The target was a plasmid stabilization system protein from Collinsella. The site was a largely helical surface with adjoining loops, mixing hydrophobic patches with a few charged side chains.

Target sequence: MKRSRLPTTSRHVMAYKVIETDAVRDELVRTLDYLEFVLFESSFAKKLAGAYLEFLGNIKSFPAMCPEARDSRLRAAGYRKASLLGYVVLYLVKGDTVAVVHLFHQSQDYAQLV

Starting nanobody: EVQLVESGGGLVQAGGSLRLSCAASGFTVSSARMDWYRQAPGKQRVVVASINRAGITGYSNSVKGRFTISRDNAKNTVYLQMNSLKPEDTAVYYCAAFLINIITLSISDYWGQGTQVTVSS

Modelled complex:
């Protein structure tokens, strides 16, 4: 059983720049605010924020570490999916840039929202 | 001020071993993701080993089974043990740190100046 978190291949020929869209930043902030101020789950909100930030660092080194999106339309468009504590982060690898595009709760029908 | 200082590079014959050190200051190594990268002449800088905040390690296929990343929190130092060295391992090796800022929801990267490893046949 081989973990998909294993290393960036020796085929890495350029530095990856990670950018976040306005959409993913807004979705993250709104999610964290909801968790903290509506649900009173400050500890979980901090864990989710930490997980998201660790993910940003990981894809800088290992941009293809997460699987392709399962939805056929999203997969054809090149989306990859990270699972973070019940949330889904969608990202794309374009040349030497990784674009982090959306954050949704896993229960959402996010394929229709993209 | 965040600083990373690599040491332990040198000339070694194929099949030999070296241990690289990355002494960190300005942060605690256990609070960051720490990576070793290398850059061979005429090539791009590529990751070879990583250790995350939880201590989980990862390796490139080219070094898996030969290199080991570790950290010593008391000395605030990260190591790369390199065994069974090959001429293809010849490169400048860099230590990198990726620090999280939970207040700004951002991550910052810091790099050492590198240490040369030369593996002769």
């Amino acid at each position: 059983m081989k973990r998909s978190r294993l290393p960036t291949t020796s085929r890495h020929v350029m530095a990856y720049k990670v950018i976040e869209t306005d959409a993913v930043r807004d979705e993250l902030v709104r999610t964290l605010d909801y968790l903290e101020f509506v649900l009173f789950e400050s500890s979980f909100a901090k864990k989710l924020a930490g997980a998201y930030l660790e993910f940003l660092g990981n894809i800088k080194s290992f941009p293809a570490m997460c699987p392709e999106a399962r939805d056929s339309r999203l997969r054809a468009a090149g989306y990859r999916k990270a699972s973070l504590l019940g949330y889904v982060v969608l990202y794309l690898v374009k040349g030497d840039t990784v674009a982090v595009v959306h954050l949704f709760h896993q229960s959402q029908d996010y394929a229709q929202l993209v | 001020e965040v600083q990373l200082v690599e040491s332990g590079g040198g000339l070694v014959q194929a099949g030999g071993s070296l241990r690289l050190s990355c002494a960190a200051s300005g942060f605690t190594v256990s609070s960051a993701r720490m990576d070793w990268y290398r850059q061979a002449p005429g090539k791009q800088r590529v990751v070879v080993a990583s250790i995350n905040r939880a201590g989980i390690t990862g390796y490139s296929n080219s070094v898996k089974g030969r290199f080991t990343i570790s950290r010593d929190n008391a000395k605030n130092t990260v190591y790369l043990q390199m065994n069974s060295l090959k001429p293809e391992d010849t490169a400048v090796y860099y230590c990198a740190a990726f620090l999280i800022n939970i207040i700004t929801l951002s991550i910052s990267d810091y790099w050492g100046q590198g240490t040369q490893v030369t593996v002769s046949s």

Every structure and effect described here came from computational prediction, with nothing measured. Numbering runs sequentially along each chain, without an antibody scheme.

At the start, the nanobody's CDR3 laid hydrophobic side chains against target Leu32, Ala49 and Leu53. Two salt bridges joined binder Arg53 to target Glu54 and binder Asp109 to target Lys60. Binder Asp35 and Tyr37 hydrogen-bonded to target Ser61, while binder Val47 and Ser50 rested against target Phe62. Each candidate was made from the best design so far, called the working design, and compared with it.

## Candidate 1: Arg33Leu, Arg53Asn, Thr104Asp

In the binder, CDR1 Arg33 had hydrogen-bonded to target Asn58, CDR2 Arg53 had paired with target Glu54, and CDR3 Thr104 had made a backbone hydrogen bond to target Arg25. Together, the mutations seemed to hurt predicted binding badly and were dropped. No reliable pose emerged. Losing the salt bridge may have contributed, but the three effects could not be separated.

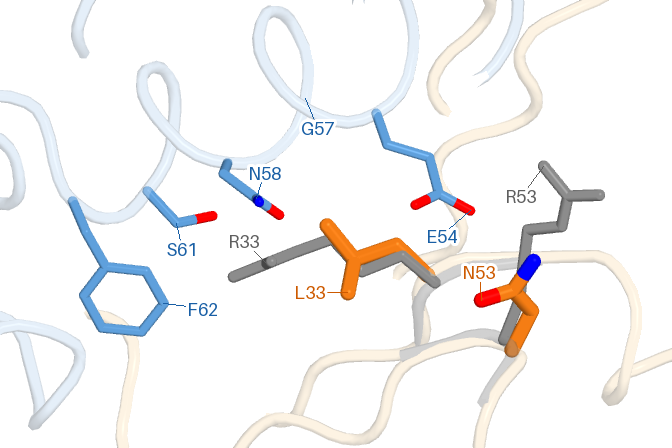
Arg33Leu and Arg53Asn overlaid on the earlier pose, with old side chains gray, new ones orange, and target residues, including Glu54 and Asn58, blue. In every panel, a dashed line is a polar contact in that particular model; the text follows the consensus of the predictions, so the two can differ.

## Candidate 2: Arg33Val

This mutation replaced only Arg33, which had both leaned on target Asn58 and hydrogen-bonded to it. Predicted affinity was compromised, so arginine stayed. The variant could not be placed with confidence, perhaps because a short, nonpolar valine gave up the hydrogen bond without compensation in this background.

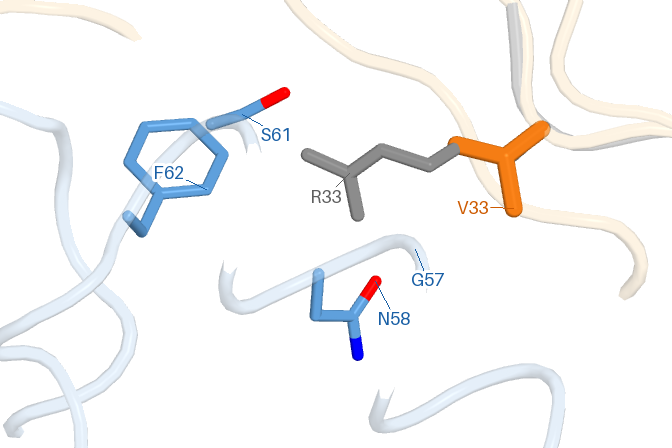
Arg33Val overlaid on the earlier pose, near target Asn58 and Ser61.

## Candidate 3: Ser106Asp

Ser106 in CDR3 had only grazed target Leu53. Modelled binding moved neither up nor down appreciably with aspartate, and serine was retained. The pose shifted, but the new residue still just brushed Leu53, suggesting a peripheral position with room for a charge.

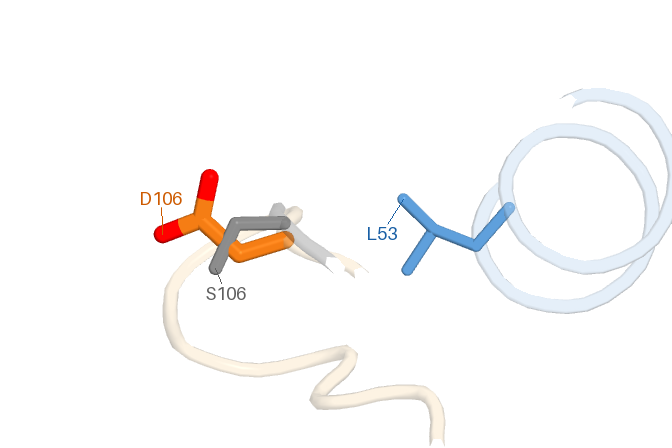
Ser106Asp beside target Leu53.

## Candidate 4: Asp109Ser

Asp109 in CDR3 had formed the salt bridge to target Lys60. With serine, computed binding was far lower, and the mutation was discarded. There was no dependable pose to inspect, but a shorter, neutral side chain presumably could not replace the charge pair.

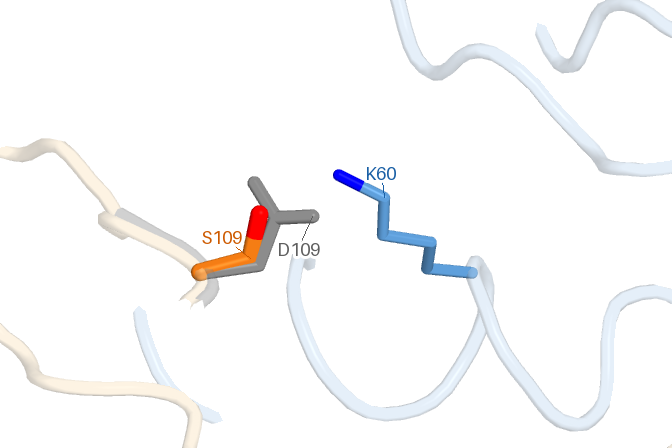
Asp109Ser overlaid on the earlier pose, facing target Lys60.

## Candidate 5: Gly58Tyr

Gly58 in CDR2 had made no consistent contact with the target. The tyrosine variant was expected to bind more avidly and became the working design. Its ring lay against target Phe62, and the pose shifted, bringing binder Arg45 onto target Val13 and binder Phe98 onto target Ala15. The likely benefit was covering an aromatic surface that glycine could not reach.

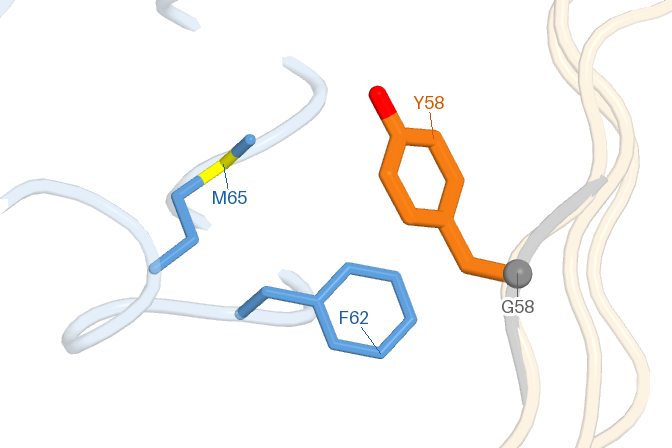
Gly58Tyr near target Phe62 and Met65, with the old binder overlaid on the new pose.

## Candidate 6: Ile107Val

Ile107 in CDR3 had made only glancing contact with target Leu53, Leu56, Gly57 and Lys60. The valine variant was predicted to associate more readily and was carried forward. Val107 settled against target Leu53, as did binder Leu105. Trimming one carbon probably let the loop sit closer to the helix while keeping its hydrophobic character.

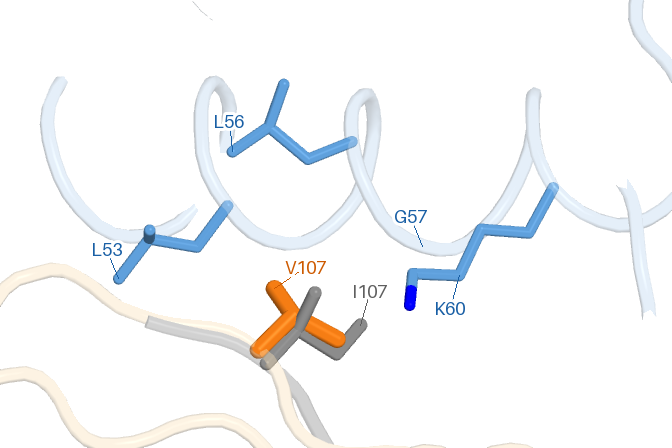
Ile107Val among target Leu53, Leu56, Gly57 and Lys60.

## Candidate 7: Phe98Trp, Ile100Thr, Val107Glu

Within CDR3, Phe98 had touched target Ala15 and Lys60, Ile100 had covered target Leu53 and Glu54, and Val107 had also met Leu53. The combination appeared to do severe harm to modelled binding and was rejected. Its pose was uncertain. Putting polar and charged groups around a leucine was a plausible cause, although the larger tryptophan could also have interfered.

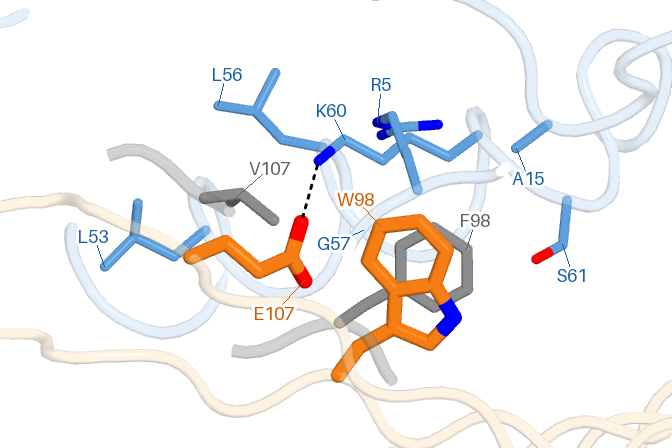
Val107Glu and Phe98Trp near target Ala15, Leu53 and Lys60.

## Candidate 8: Leu105Ile

Leu105 in CDR3 had nestled against target Leu32 and Leu53, with a backbone hydrogen bond to target Arg25. Predicted affinity was heavily compromised, so leucine stayed. Isoleucine kept the hydrogen bond and the Leu53 contact but leaned on Arg25 in place of Leu32. The pose shifted, and although binder Val107 gained target Gly57, binder Tyr94 and Trp111 lost target Val13. Branching nearer the backbone apparently spoiled the fit, even at identical size.

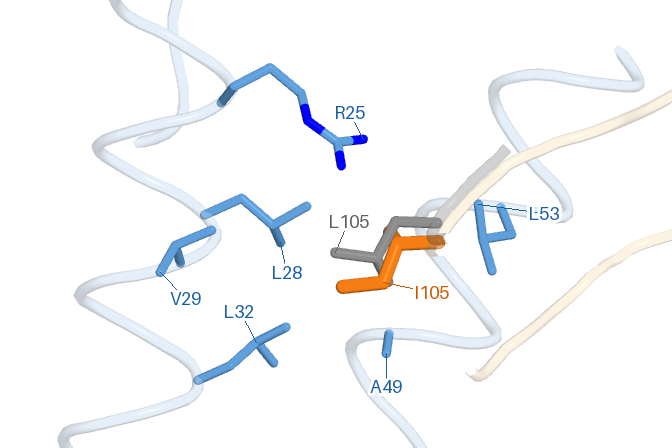
Leu105Ile among target Arg25, Leu32 and Leu53.

## Candidate 9: Arg33Glu

By now, binder Arg33 was hydrogen-bonding to target Asn58, Ser61 and the backbone of Gly57. With glutamate, computed binding moved sharply downward, and the mutation was dropped. No trustworthy pose resulted. A carboxylate cannot donate hydrogen bonds as arginine does, and its charge may have been unwelcome near target Glu54.

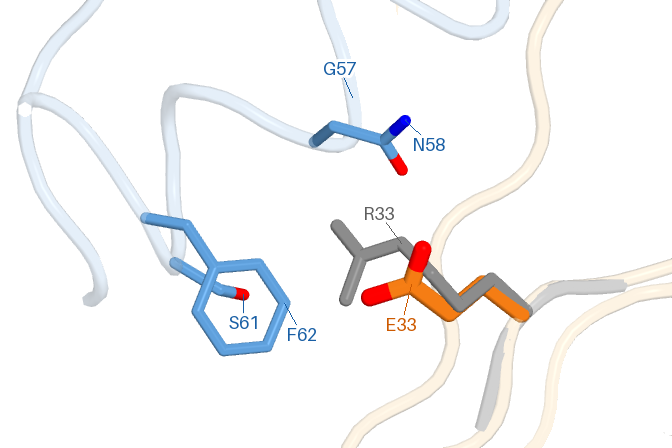
Arg33Glu overlaid on the earlier pose, near target Gly57, Asn58 and Ser61.

## Candidate 10: Asp109Pro

Binder Asp109 was still paired with target Lys60. For proline, predicted binding was much lower, and aspartate was kept. The complex could not be modelled reliably. As with serine, the missing charge was the simplest explanation, and proline may also have distorted CDR3.

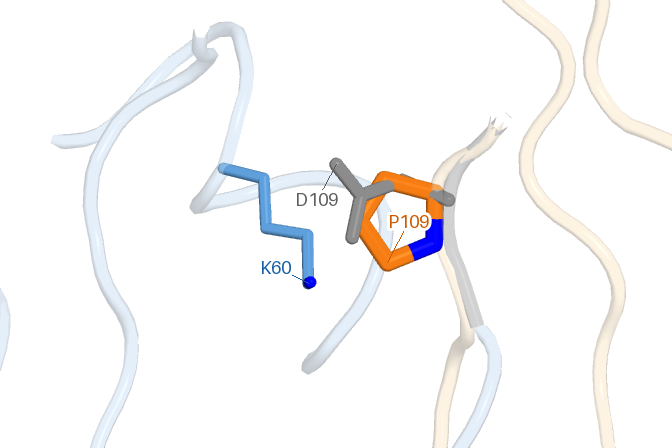
Asp109Pro overlaid on the earlier pose, beside target Lys60.

## Candidate 11: Arg33Asn

Asparagine replaced the CDR1 arginine that had bonded to target Gly57, Asn58 and Ser61. This variant was expected to bind far less avidly and was set aside. Its placement was uncertain, but polarity alone seemed insufficient, probably because asparagine was too short to reach the same partners.

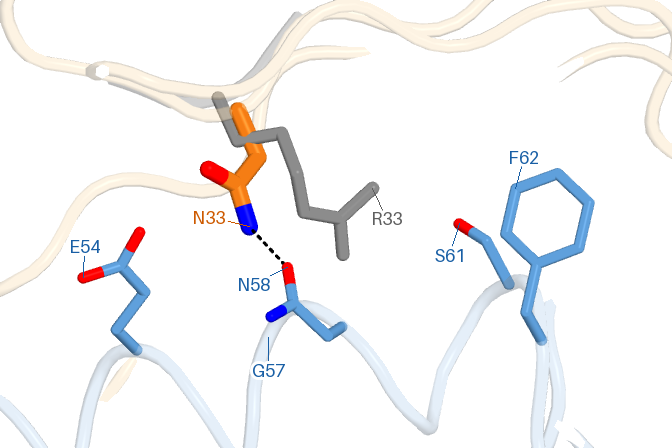
Arg33Asn near target Gly57, Asn58 and Ser61.

## Candidate 12: Ile102Tyr

Ile102 in CDR3 had rested on target Ala49. The tyrosine variant was modelled as associating less readily and was not kept. Its ring met target Leu53 instead. In the shifted pose, binder Val107 gained target Gly57 and Lys60, but binder Leu105 lost target Leu32. The bulkier residue may have pushed the loop out of its preferred seat.

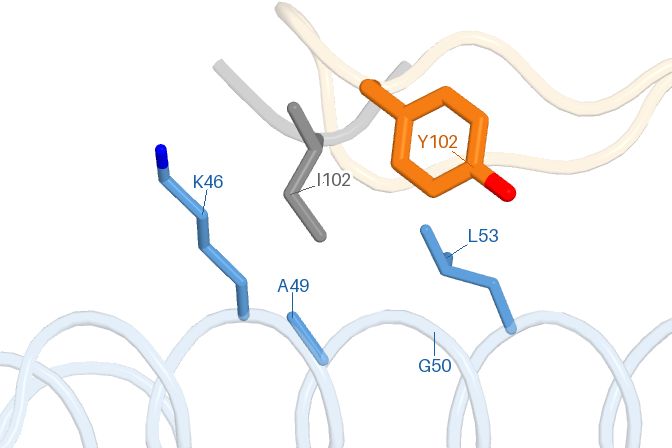
Ile102Tyr near target Ala49 and Leu53.

## Candidate 13: Arg33Val, Ile56Gly, Ser106Thr

Binder Arg33 had held its hydrogen bonds to target Gly57, Asn58 and Ser61, CDR2 Ile56 had lacked a stable partner, and CDR3 Ser106 had skimmed target Leu53. The combination seemed to help predicted binding and became the working design.

Val33 lay against target Glu54, while Gly56 made no lasting contact and Thr106 still only skimmed Leu53. The pose shifted: binder Tyr37 reached target Ala15, binder Val47 met target Ser61, and binder Arg53 hydrogen-bonded to the backbone of target Gly50. Binder Leu105 lost target Leu53, and binder Tyr94 and Trp111 lost target Val13.

Arg33Val alone had hurt the starting design, so its effect may have depended on its companions or on the mutations adopted since. The reseating plausibly helped, but no single mutation could take the credit.

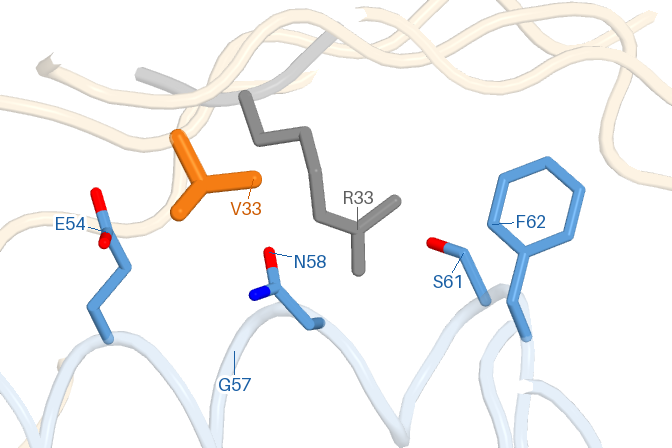
Arg33Val near target Glu54, Asn58 and Ser61.

## Candidate 14: Asn52Asp

Asn52 in CDR2 had been sitting against target Glu54. Computed affinity was severely compromised, and asparagine stayed. No convincing pose was found. Since aspartate has almost the same shape, repulsion between neighboring carboxylates was the likely cause.

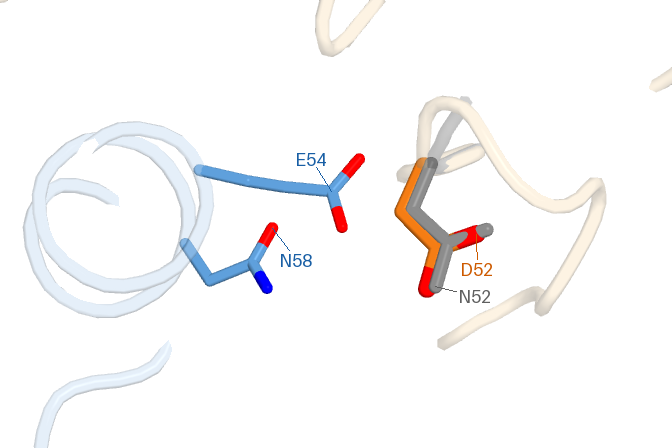
Asn52Asp overlaid on the earlier pose, near target Glu54 and Asn58.

## Candidate 15: Leu105Trp

Binder Leu105 had retained its contact with target Leu32 and its backbone hydrogen bond to target Arg25. Modelled binding moved steeply downward with tryptophan, which was rejected. The pose was unresolved, but the large ring probably did not fit. Together with the isoleucine result, this suggested a spot selective for shape.

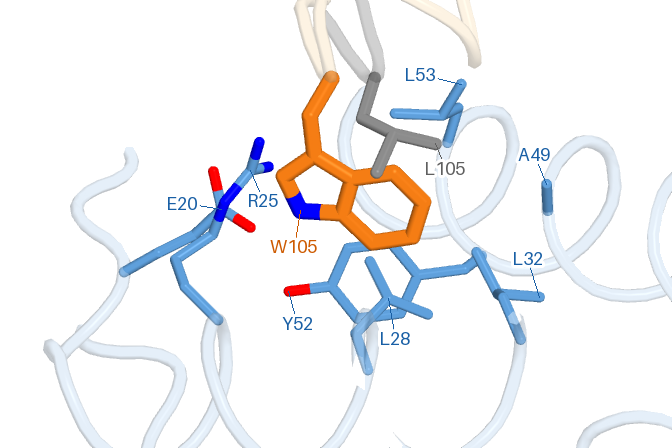
Leu105Trp overlaid on the earlier pose, among target Arg25, Leu28, Leu32 and Leu53.

## Candidate 16: Ile102Phe

Binder Ile102 now lay against target Lys46 and Ala49. For phenylalanine, predicted binding was far lower, so isoleucine remained. The ring kept both contacts and added target Gly50, while binder Leu105 regained target Leu53. These contacts did not explain the loss, although both aromatics tried here had fared poorly.

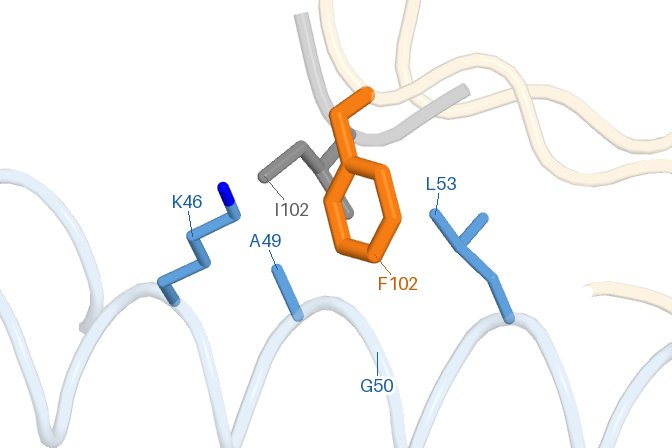
Ile102Phe beside target Lys46, Ala49 and Gly50.

## Candidate 17: Ser108Asp

Ser108 in CDR3 had no regular partner on the target. The aspartate variant was predicted to associate about as readily as the working design and was not adopted. It only brushed target Lys2, presumably too loosely for the opposite charges to matter.

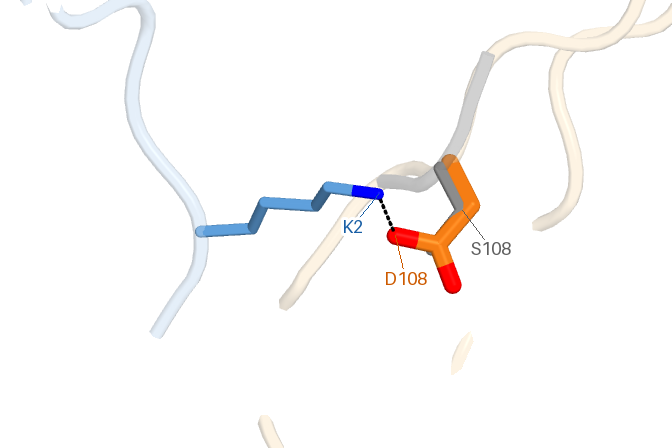
Ser108Asp near target Lys2.

## Candidate 18: Arg53Tyr

Binder Arg53 had lain against target Gly50 and Glu54, hydrogen-bonding to both and forming a salt bridge with the glutamate. The tyrosine variant was expected to bind much less avidly and was discarded. It gave no reliable pose, probably because a neutral, rigid ring could not reproduce that network.

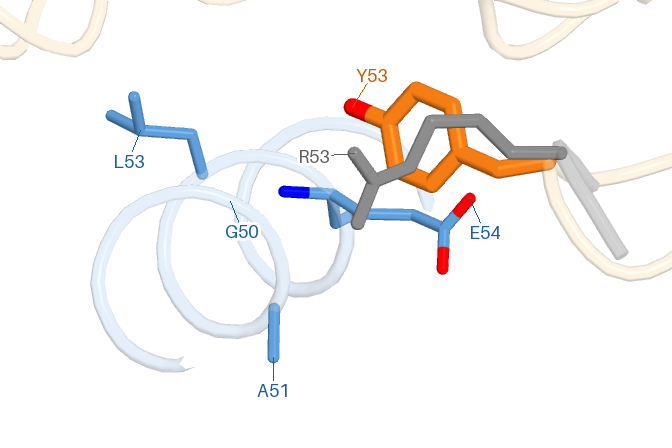
Arg53Tyr overlaid on the earlier pose, near target Gly50 and Glu54.

## The resulting design and what the target favored

The best design was candidate 13, which carried Arg33Val, Ile56Gly, Gly58Tyr, Ser106Thr and Ile107Val. Its predicted binding was far better than the starting nanobody's, and its interface was modelled with confidence.

Final sequence: EVQLVESGGGLVQAGGSLRLSCAASGFTVSSAVMDWYRQAPGKQRVVVASINRAGGTYYSNSVKGRFTISRDNAKNTVYLQMNSLKPEDTAVYYCAAFLINIITLTVSDYWGQGTQVTVSS

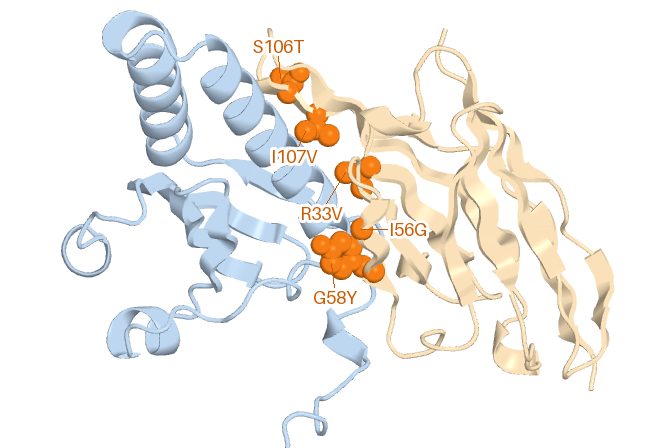
The whole final complex, with the target pale blue, the binder pale orange, and side chains differing from the start as orange spheres.

The predictions favored two charged anchors on the binder: a long, positive Arg53 for target Glu54 and the Gly50 backbone, and a negative Asp109 for target Lys60. They also favored closely fitting aliphatic side chains in CDR3, with Ile102 on target Lys46 and Ala49, Leu105 on target Leu32, and a compact Val107 on target Leu53 and Leu56. An aromatic at binder position 58 extended the interface over target Phe62 and Met65.

Binder Phe98 and Ile100 added packing, and binder Asp35 and Tyr37 hydrogen-bonded to target Ser61, though none was tested alone. Binder positions 106 and 108 tolerated aspartate without benefit. Position 33 seemed to depend on context: arginine beat every single replacement, and valine was favored only within a combination.

The predictions argued against removing either salt bridge, placing an acid beside target Glu54, putting aromatics at binder positions 102 or 105, or assuming that isoleucine could stand in for Leu105.